# Reading the interface between a minibinder and PaaJ

The surface covered here belongs to PaaJ, a phenylacetate-CoA oxygenase subunit from Bacillales. It runs from a helix with an exposed phenylalanine, across proline-containing loops, to a patch of strands bearing valines and a tyrosine. A 63-residue minibinder lays two helices over it. Every structure here is a prediction, and each verdict on binding is computed from those structures, not measured.

Target sequence: MTRKQKPIVNESDGETSDRNTADKAFEVRVALREVKDPEIPTLSLEDLGMVYDIIVDHQTVHVQLLPTFVGCPAQEFIRNQVLKRLDEIDGVNHADVTFVMDVPWTSERITETGRAKLEEFGIAPPPARFAPDYKPQCPYCEAHNSDVVSLFGPTACRAVYYCKNCKQPFEGMKFV

Starting binder: DWVIRFIRFREKEHSKTMKQLFEQHEKNGGGNEEEREIFYLVMKLFQKKFLEFVIRILRISLQ

Co-folded model of the target and the binder:
């Protein structure tokens, strides 16, 4: 590749086209950090590991998302917020967003940043692996001295615990 | 449209959990003093979290 090549981009322009595609996909991924979960407003879709894939074809962008819960009524809102953000990116003429239903979202997809934001919001992050006797660290006092109160919290993905150290109940995400 | 559906979805989850907690509490005969205090704190947490959720979702719909 040389800088003397024509500036007109052709879909089959080898290495330069691949680098421009990868650069655009990275730009999109960074932009998606601005799209927040409607329940936890500091938590982005990227933090939750909901971004499955970003496919760039010239000036067309396809974003594939994983739903954390199938049939969630907020999916349309999330889709529209992603589309709105993609419209703000220079060089994106067409965008679509789909929820991929045949690949399950798993709690292992939550990023380290997402885990920190969950704790700041008062929700214990999920365990790294399934453990039926799992008892999380308290997000308020950081003690490891809690009991399970309910395996059914405010949502299907959460449980309720009681910290015996600070004597406060708290939510935790379950391994999924 | 999605706002009402989302609030109703979460309301159903909330009611299911509240019912389960109440039933467990009754089976335990109300528990000892500490268990009653835990039950009270958990019920307060659920009510607070549900109200906060409703307010948050409604604020989004007004944007």
């Amino acid at each position: 590749m040389t800088r003397k090549q024509k500036p007109i981009v052709n879909e089959s322009d080898g290495e330069t086209s691949d680098r421009n595609t990868a650069d655009k996909a990275f730009e999109v991924r960074v932009a998606l950090r601005e799209v927040k979960d409607p329940e936890i407003p500091t938590l982005s879709l990227e933090d939750l590991g909901m971004v499955y894939d970003i496919i760039v074809d010239h000036q067309t962008v396809h974003v594939q998302l994983l739903p954390t819960f199938v049939g969630c009524p907020a999916q349309e809102f999330i889709r529209n917020q992603v589309l709105k953000r993609l419209d703000e990116i220079d060089g994106v003429n067409h965008a679509d967003v789909t929820f991929v239903m045949d690949v399950p979202w798993t709690s292992e997809r939550i990023t380290e940043t997402g885990r920190a934001k969950l704790e700041e919001f008062g929700i214990a992050p999920p365990p790294a692996r399934f453990a039926p006797d799992y008892k999380p660290q308290c997000p308020y006092c950081e003690a490891h001295n809690s009991d399970v109160v309910s395996l059914f919290g405010p949502t299907a993905c959460r449980a309720v615990y009681y910290c015996k150290n600070c004597k406060q109940p708290f939510e935790g995400m379950k391994f999924v | 449209d999605w706002v009402i559906r989302f609030i109703r979805f979460r309301e159903k989850e909330h009611s299911k959990t509240m019912k389960q907690l109440f039933e467990q509490h009754e089976k335990n005969g109300g528990g000892n003093e500490e268990e009653r205090e835990i039950f009270y704190l958990v019920m307060k947490l659920f009510q607070k979290k549900f109200l906060e959720f409703v307010i948050r979702i409604l604020r989004i719909s007004l944007q």

All mutations are in the binder. Each mutant is made from, and compared with, the best design so far, called the parent.

## 1. R10L and T17S

In the binder's first helix, Arg10 forms a salt bridge with target Glu39, hydrogen-bonds to the Pro154 backbone and touches Thr155. Binder Thr17 rests on target Phe152 and bonds to the Gly153 backbone.

With leucine and serine in their places, computed binding drops sharply. The mutant cannot be placed reliably on the target, so its contacts are unknown. Leucine cannot form a salt bridge, a plausible cost, but serine may contribute too.

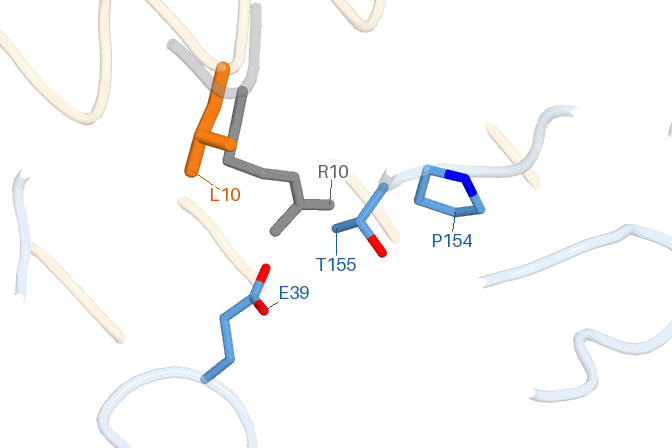
R10L is overlaid on the parent's pose near target Glu39, Pro154 and Thr155, with the old side chain gray, the new one orange and target residues blue. Throughout, dashed lines are the polar contacts of just the one model drawn; only those that persist from model to model count as bonds in the text.

## 2. I60K

Ile60, near the end of the binder's second helix, lies against target Pro38 and Phe77. The lysine mutant is expected to be a weaker binder. Lys60 still meets the proline but leaves the phenylalanine, suggesting that this nonpolar patch prefers a branched hydrocarbon to a flexible, charged chain.

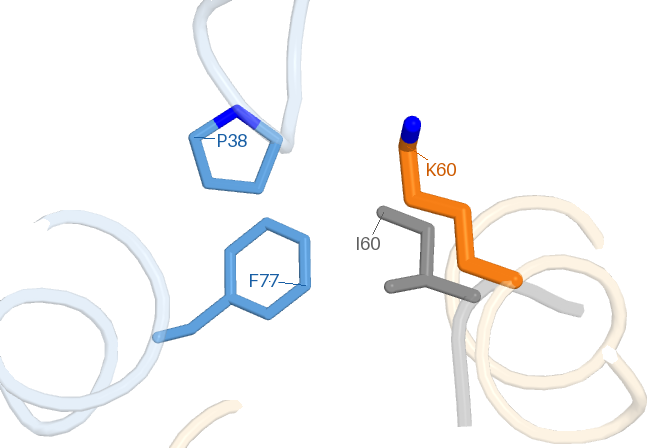
I60K is shown with target Pro38 and Phe77.

## 3. R10K and T17Q

Binder Arg10, the partner of target Glu39, becomes lysine, while Thr17, on target Phe152 and Gly153, becomes glutamine. The pair is predicted to be tolerated, with little change, and the parent stays.

Lys10 keeps the salt bridge but gives up target Pro154 and Thr155, and Gln17 finds no lasting partner. The positive charge may therefore be the main contribution of position 10.

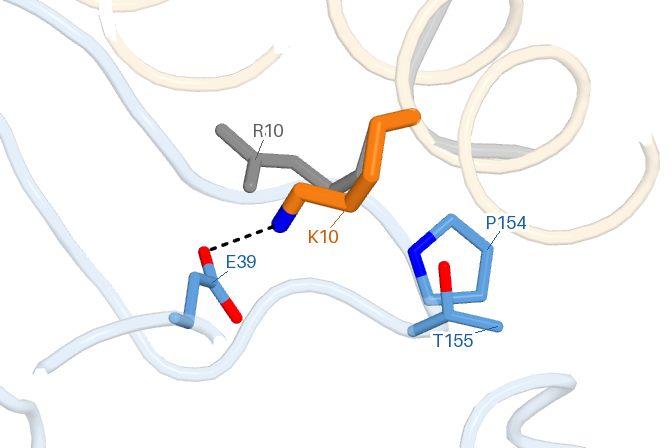
R10K appears beside target Glu39, Pro154 and Thr155.

## 4. T17N

Binder Thr17, which touches target Phe152 and bonds to the Gly153 backbone, changes alone to asparagine. Computed binding goes up, and this mutant becomes the parent.

Asn17 keeps both interactions. Elsewhere, binder Ile38 gains target Val149 while binder Val42 loses target Pro169. The contacts offer no clear explanation, though a short amide may suit the loop's backbone better than threonine's hydroxyl or glutamine's longer reach.

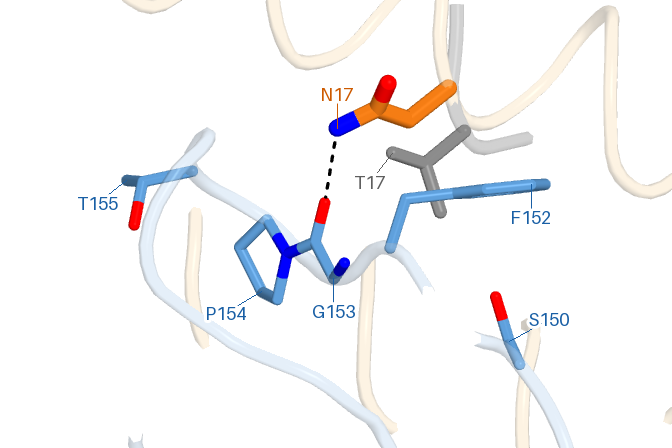
T17N sits by target Phe152, Gly153 and Pro154.

## 5. F9T and N17D

Binder Phe9 covers target Phe69 and Pro73, and Asn17 engages target Phe152 and Gly153. Substituting threonine and aspartate is predicted to be damaging.

Thr9 only grazes the proline, and Asp17 hardly reaches its loop. Threonine offers less nonpolar surface, and aspartate cannot donate a side-chain hydrogen bond, so either could be responsible.

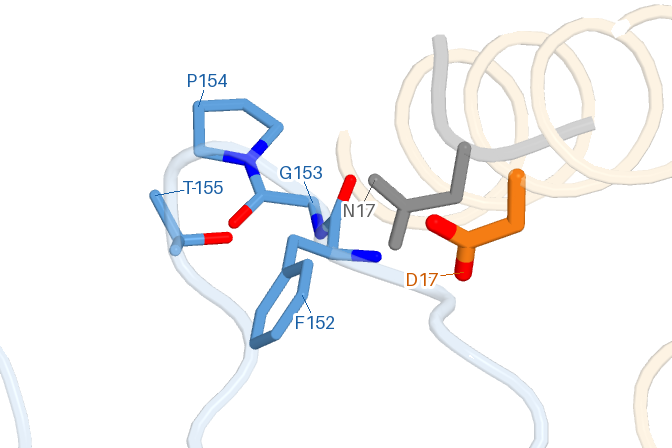
N17D is drawn with target Phe152, Gly153 and Pro154.

## 6. L41V and I60W

On the binder's second helix, Leu41 touches target Pro169, and Ile60 touches target Pro38 and Phe77. With valine and tryptophan there, computed binding goes down.

Both newcomers keep the old partners: Val41 adds target Tyr162, and Trp60 adds target Lys36 and Pro41. However, binder Gln20 loses target Phe152 and binder Ile38 loses target Val149. Local gains may come at the expense of fit elsewhere.

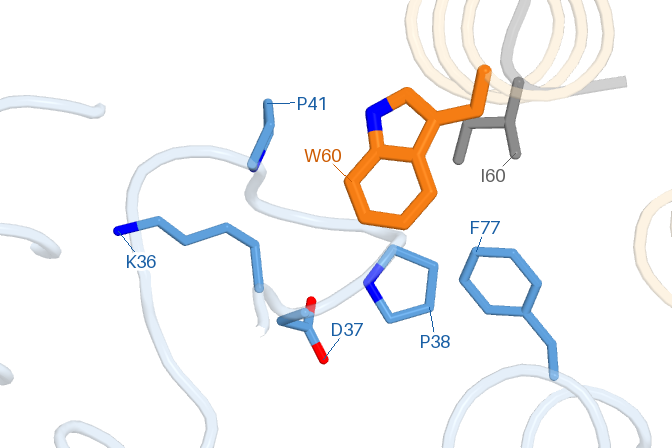
I60W is shown among target Lys36, Pro38, Pro41 and Phe77.

## 7. L41Q and V42I

Binder Leu41, on target Pro169, becomes glutamine, and its neighbour Val42, on target Val160, becomes isoleucine. The result is expected to be a weaker binder.

Gln41 stays on the proline, and Ile42 reaches target Val149, Val160 and Pro169, while binder Ile38 loses that same Val149. A polar amide on a nonpolar patch, or crowding by the extra carbon, could explain the decline.

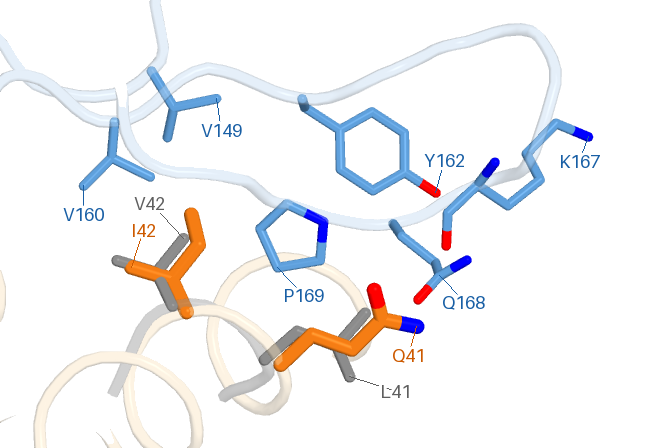
L41Q and V42I face target Val149, Val160, Tyr162 and Pro169.

## 8. E13L

Glu13, in the binder's first helix, only brushes target Pro154, Thr155 and Ala156. Changing it to leucine is predicted to be damaging.

Leu13 sits more closely on the proline and threonine, while binder Arg5 loses target Pro73. Closer packing evidently does not suffice; glutamate may supply a polar interaction that leucine cannot.

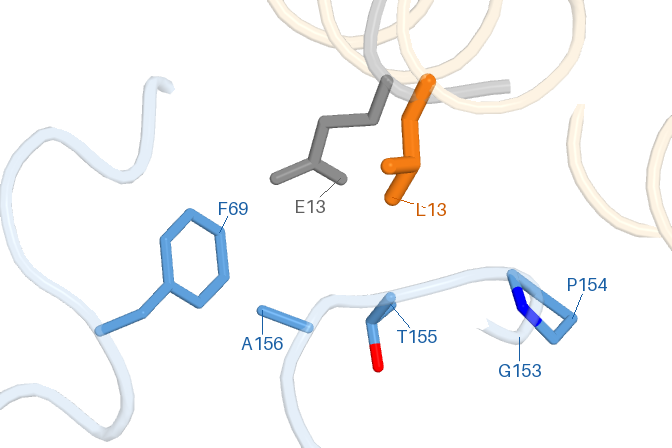
E13L lies beside target Pro154, Thr155 and Ala156.

## 9. E13A and F53Y

Binder Glu13, at the edge of the target's Pro154 loop, shrinks to alanine. Phe53, which lies on target Glu39, gains a hydroxyl as tyrosine. Computed binding falls steeply.

Ala13 scarcely touches the proline, and Tyr53 stays on the glutamate without adding a hydrogen bond. Binder Phe6 and Phe46 lose target Cys72 and Gly153, respectively. Losing the carboxylate or burying an unpaired hydroxyl might each be costly.

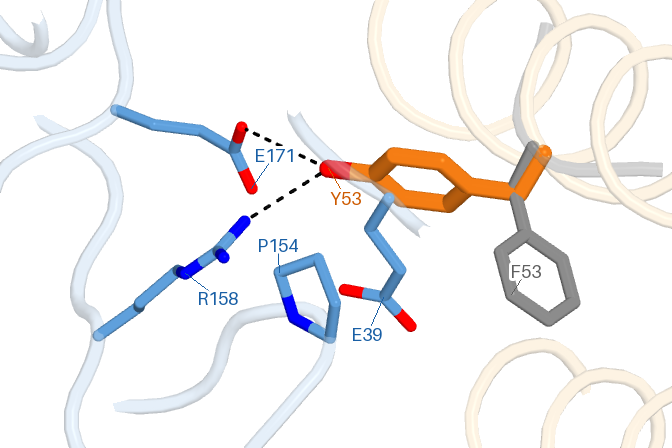
F53Y is drawn with target Glu39, Pro154, Arg158 and Glu171.

## 10. W2P and F6L

Near the binder's N-terminus, Trp2 rests on target Ala74 and Phe77, and Phe6 on target Glu39, Cys72, Pro73 and Ala74. Replacing them with proline and leucine is predicted to be advantageous, and both are carried forward.

Pro2 touches target Glu76, while Leu6 covers target Pro73, Ala74 and Phe77. Farther away, binder Lys49 gains a salt bridge with target Glu171, and binder Phe46 gains target Phe152. Shedding bulk may let the binder settle better, and proline often suits the start of a helix, but neither mutation can take sole credit.

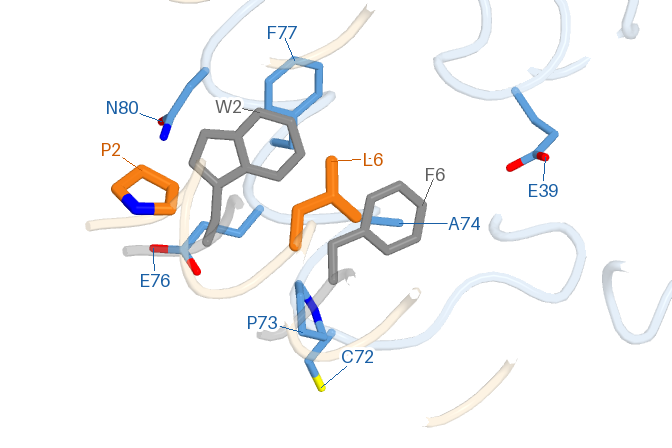
W2P and F6L are shown against target Pro73, Ala74, Glu76 and Phe77.

## 11. R5K and E13G

In the new parent, binder Arg5 forms a salt bridge with target Glu76, and Glu13 touches target Thr155 and hydrogen-bonds to the Ala156 backbone. The lysine and glycine mutant is expected to be a much weaker binder.

Lys5 preserves the bridge, but Gly13 holds no stable contact. Glycine is the likelier cause, since it removes the side chain and tends to destabilize helices, although it is not tested alone.

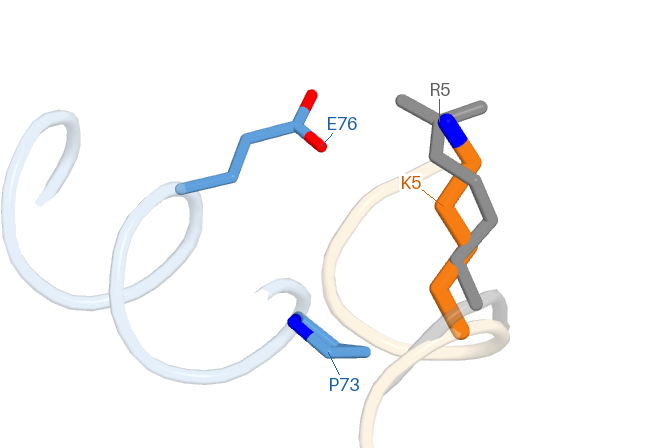
R5K appears with target Pro73 and Glu76.

## 12. L6R and L45V

Binder Leu6 covers target Pro73, Ala74 and Phe77, whereas Leu45 just skims target Val160, Pro169 and Glu171. Introducing arginine and valine, respectively, is predicted to be severely damaging.

Arg6 loses target Pro73, and Val45 settles on target Pro169. These modest shifts hardly explain so large a drop, but a charge on a nonpolar patch and valine's poor fit to helices are both candidates.

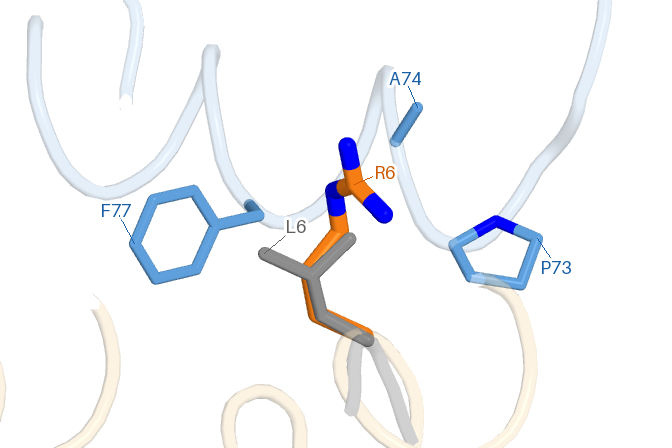
L6R faces target Pro73, Ala74 and Phe77.

## 13. Q24G and Q63A

Binder Gln24 hydrogen-bonds to the backbone of target Val149, and the terminal Gln63 bonds through its own backbone to target Lys84. With glycine and alanine substituted, computed binding goes down.

Gly24 has no persistent contact, Ala63 only grazes the lysine, and binder Leu21 loses target Phe152. Glycine may loosen the first helix, though the terminal change could also matter.

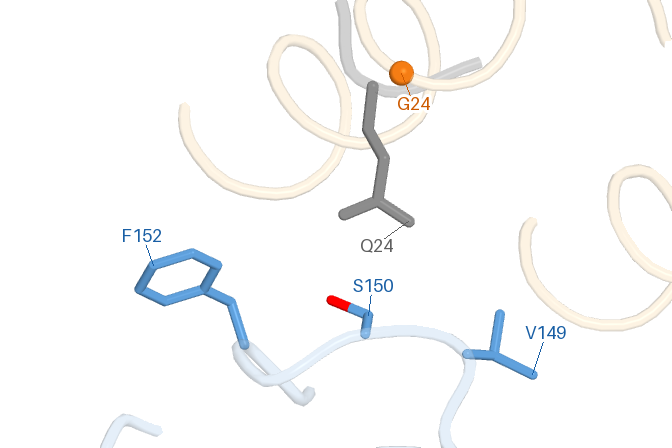
Q24G is shown near target Val149, Ser150 and Phe152.

## 14. Q24M

Binder Gln24, bonded to the target's Val149 backbone, now becomes methionine alone. The swap is predicted to be tolerated, with no clear gain, so the parent is retained.

Met24 trades the hydrogen bond for packing on target Ser150. That bond thus seems dispensable when a helix-friendly side chain fills the position.

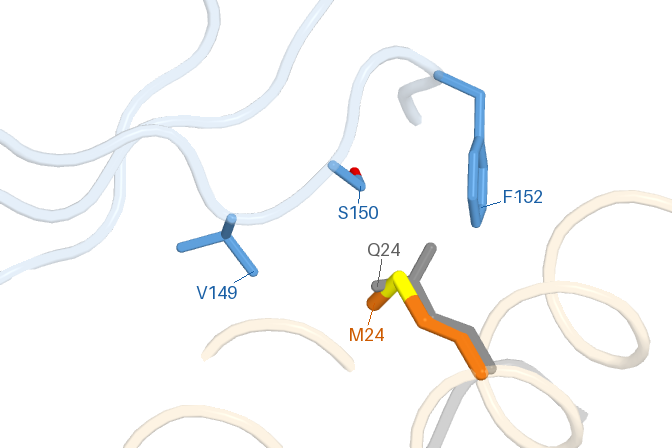
Q24M is shown near target Val149, Ser150 and Phe152.

## 15. Q20R and K49R

Binder Gln20 lies on target Phe152, while Lys49 touches target Pro154 and forms a salt bridge with Glu171. With arginine at both positions, the mutant is expected to be a stronger binder and takes over as the parent.

Arg20 stays on the phenylalanine. Arg49 keeps its partners, packs against target Glu171 and Phe121, and hydrogen-bonds to the Phe121 backbone. Its broad guanidinium group plausibly drives the gain, but Arg20 could also help by pairing its charge with an aromatic ring.

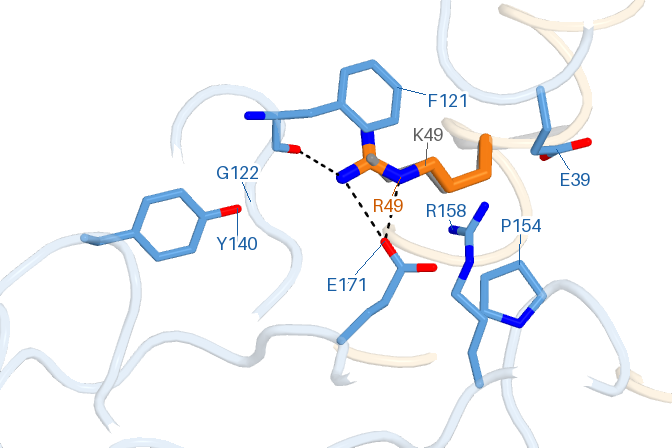
K49R sits among target Phe121, Pro154 and Glu171.

## 16. L6Y and L45K

Binder Leu6, on target Pro73, Ala74 and Phe77, becomes tyrosine. Leu45, lightly touching target Pro169 and Glu171, becomes lysine. Together they are predicted to be damaging.

Tyr6 exchanges target Phe77 for Pro38 and hydrogen-bonds to Glu39, while Lys45 finds no regular partner. The binder shifts, and its Glu13 loses target Thr155 and Ala156. The bulky ring may cause this movement, though lysine's part is unresolved.

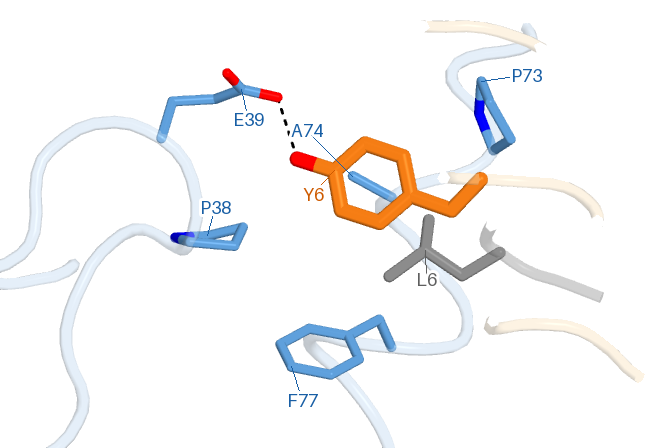
L6Y is drawn with target Pro38, Glu39, Pro73, Ala74 and Phe77.

## 17. E13Y and R49K

Binder Glu13, which holds target Thr155 and Ala156, becomes tyrosine. Arg49, engaged with target Phe121, Pro154 and Glu171, reverts to lysine. Computed binding goes far down.

Tyr13 packs along the target loop and bonds to the backbones of Gly153, Thr155 and Ala156. Lys49 keeps only target Pro154, and binder Arg10, Asn17 and Leu21 each lose a contact with the loop. The lost salt bridge may matter, and tyrosine may displace its neighbours despite its own hydrogen bonds.

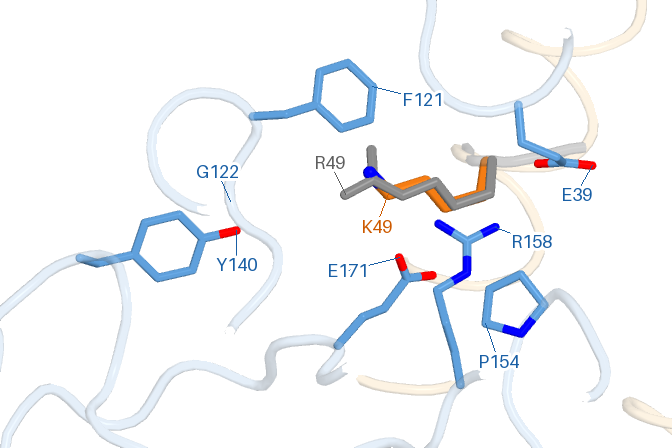
R49K appears with target Phe121, Pro154 and Glu171.

## 18. R10S

Binder Arg10, which pairs with target Glu39 and touches Thr155, is shortened to serine. This mutant is expected to be a weaker binder.

Ser10 makes no sustained contact, and binder Glu13 also loses target Thr155 and Ala156. Alongside the lysine and leucine mutants, this suggests that position 10 needs a long, positive side chain, which may also help position Glu13.

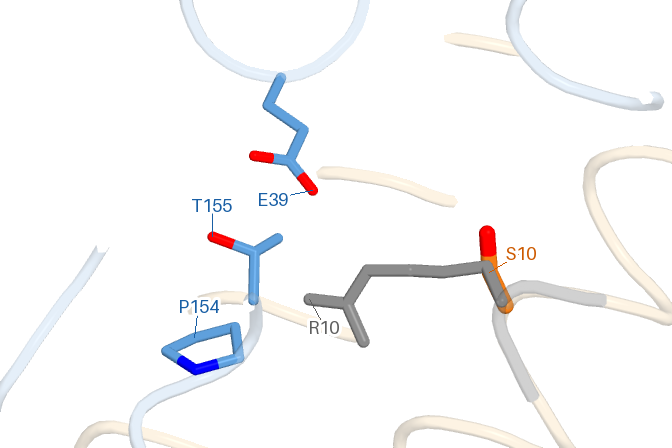
R10S is shown beside target Glu39, Pro154 and Thr155.

## 19. F46I and F53V

In the binder's second helix, Phe46 spans target Phe152, Gly153, Pro154 and Val160, and Phe53 lies on target Pro38 and Glu39. Changing them to isoleucine and valine is predicted to be highly damaging.

Ile46 merely brushes target Val160, Val53 keeps only target Glu39, and binder Arg10 and Glu13 slip off target Thr155. The smaller side chains probably leave gaps that the rings fill, though their separate costs are unknown.

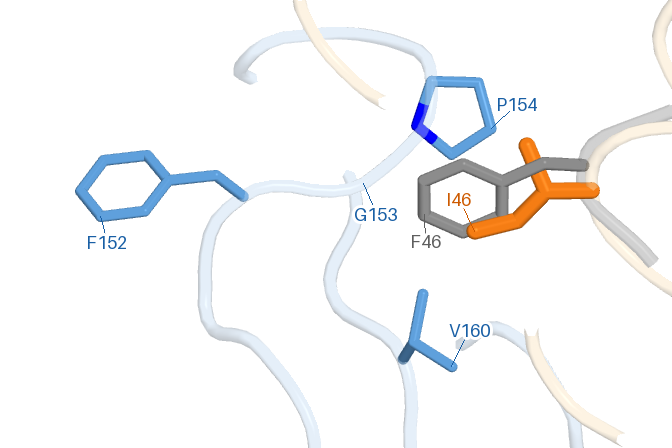
F46I faces target Phe152, Gly153, Pro154 and Val160.

## The best design

Mutant 15 is the best overall, carrying W2P, F6L, T17N, Q20R and K49R. Its interface is confidently modelled, and it is expected to be a much stronger binder than the starting design.

Final binder: DPVIRLIRFREKEHSKNMKRLFEQHEKNGGGNEEEREIFYLVMKLFQKRFLEFVIRILRISLQ

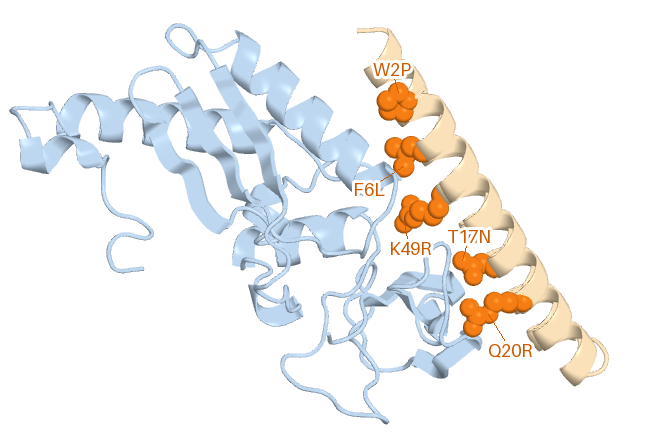
The final complex shows the target in pale blue and the binder in pale orange, with side chains that differ from the start as orange spheres.

## What this target wants from a binder

The predictions favor nonpolar side chains of well-matched size. Binder Leu6, Phe9, Ile57 and Ile60 cover the patch around target Pro38, Pro73 and Phe77, while binder Ile38, Leu41 and Val42 cover the strands. Phenylalanines at binder positions 46 and 53 lie on the loops between them.

They also favor positive charges opposite the target's glutamates: binder Arg5 at Glu76, arginine or lysine at position 10 for Glu39, and Arg49 at Glu171. Along the target loop from Phe152 to Ala156, the preferred arrangement has binder Glu13 and Asn17 bonding to the backbone, with binder Arg20 and Leu21 on the phenylalanine. Position 24 accepts glutamine or methionine.

The models argue against removing the charge at position 10, replacing Glu13 or putting lysine at position 60. Evidence from paired mutations also discourages glycine in the first helix, charge or bulk at position 6, and shrinking the phenylalanines. An added contact is a poor guide by itself, because predicted binding depends on the fit of the whole interface.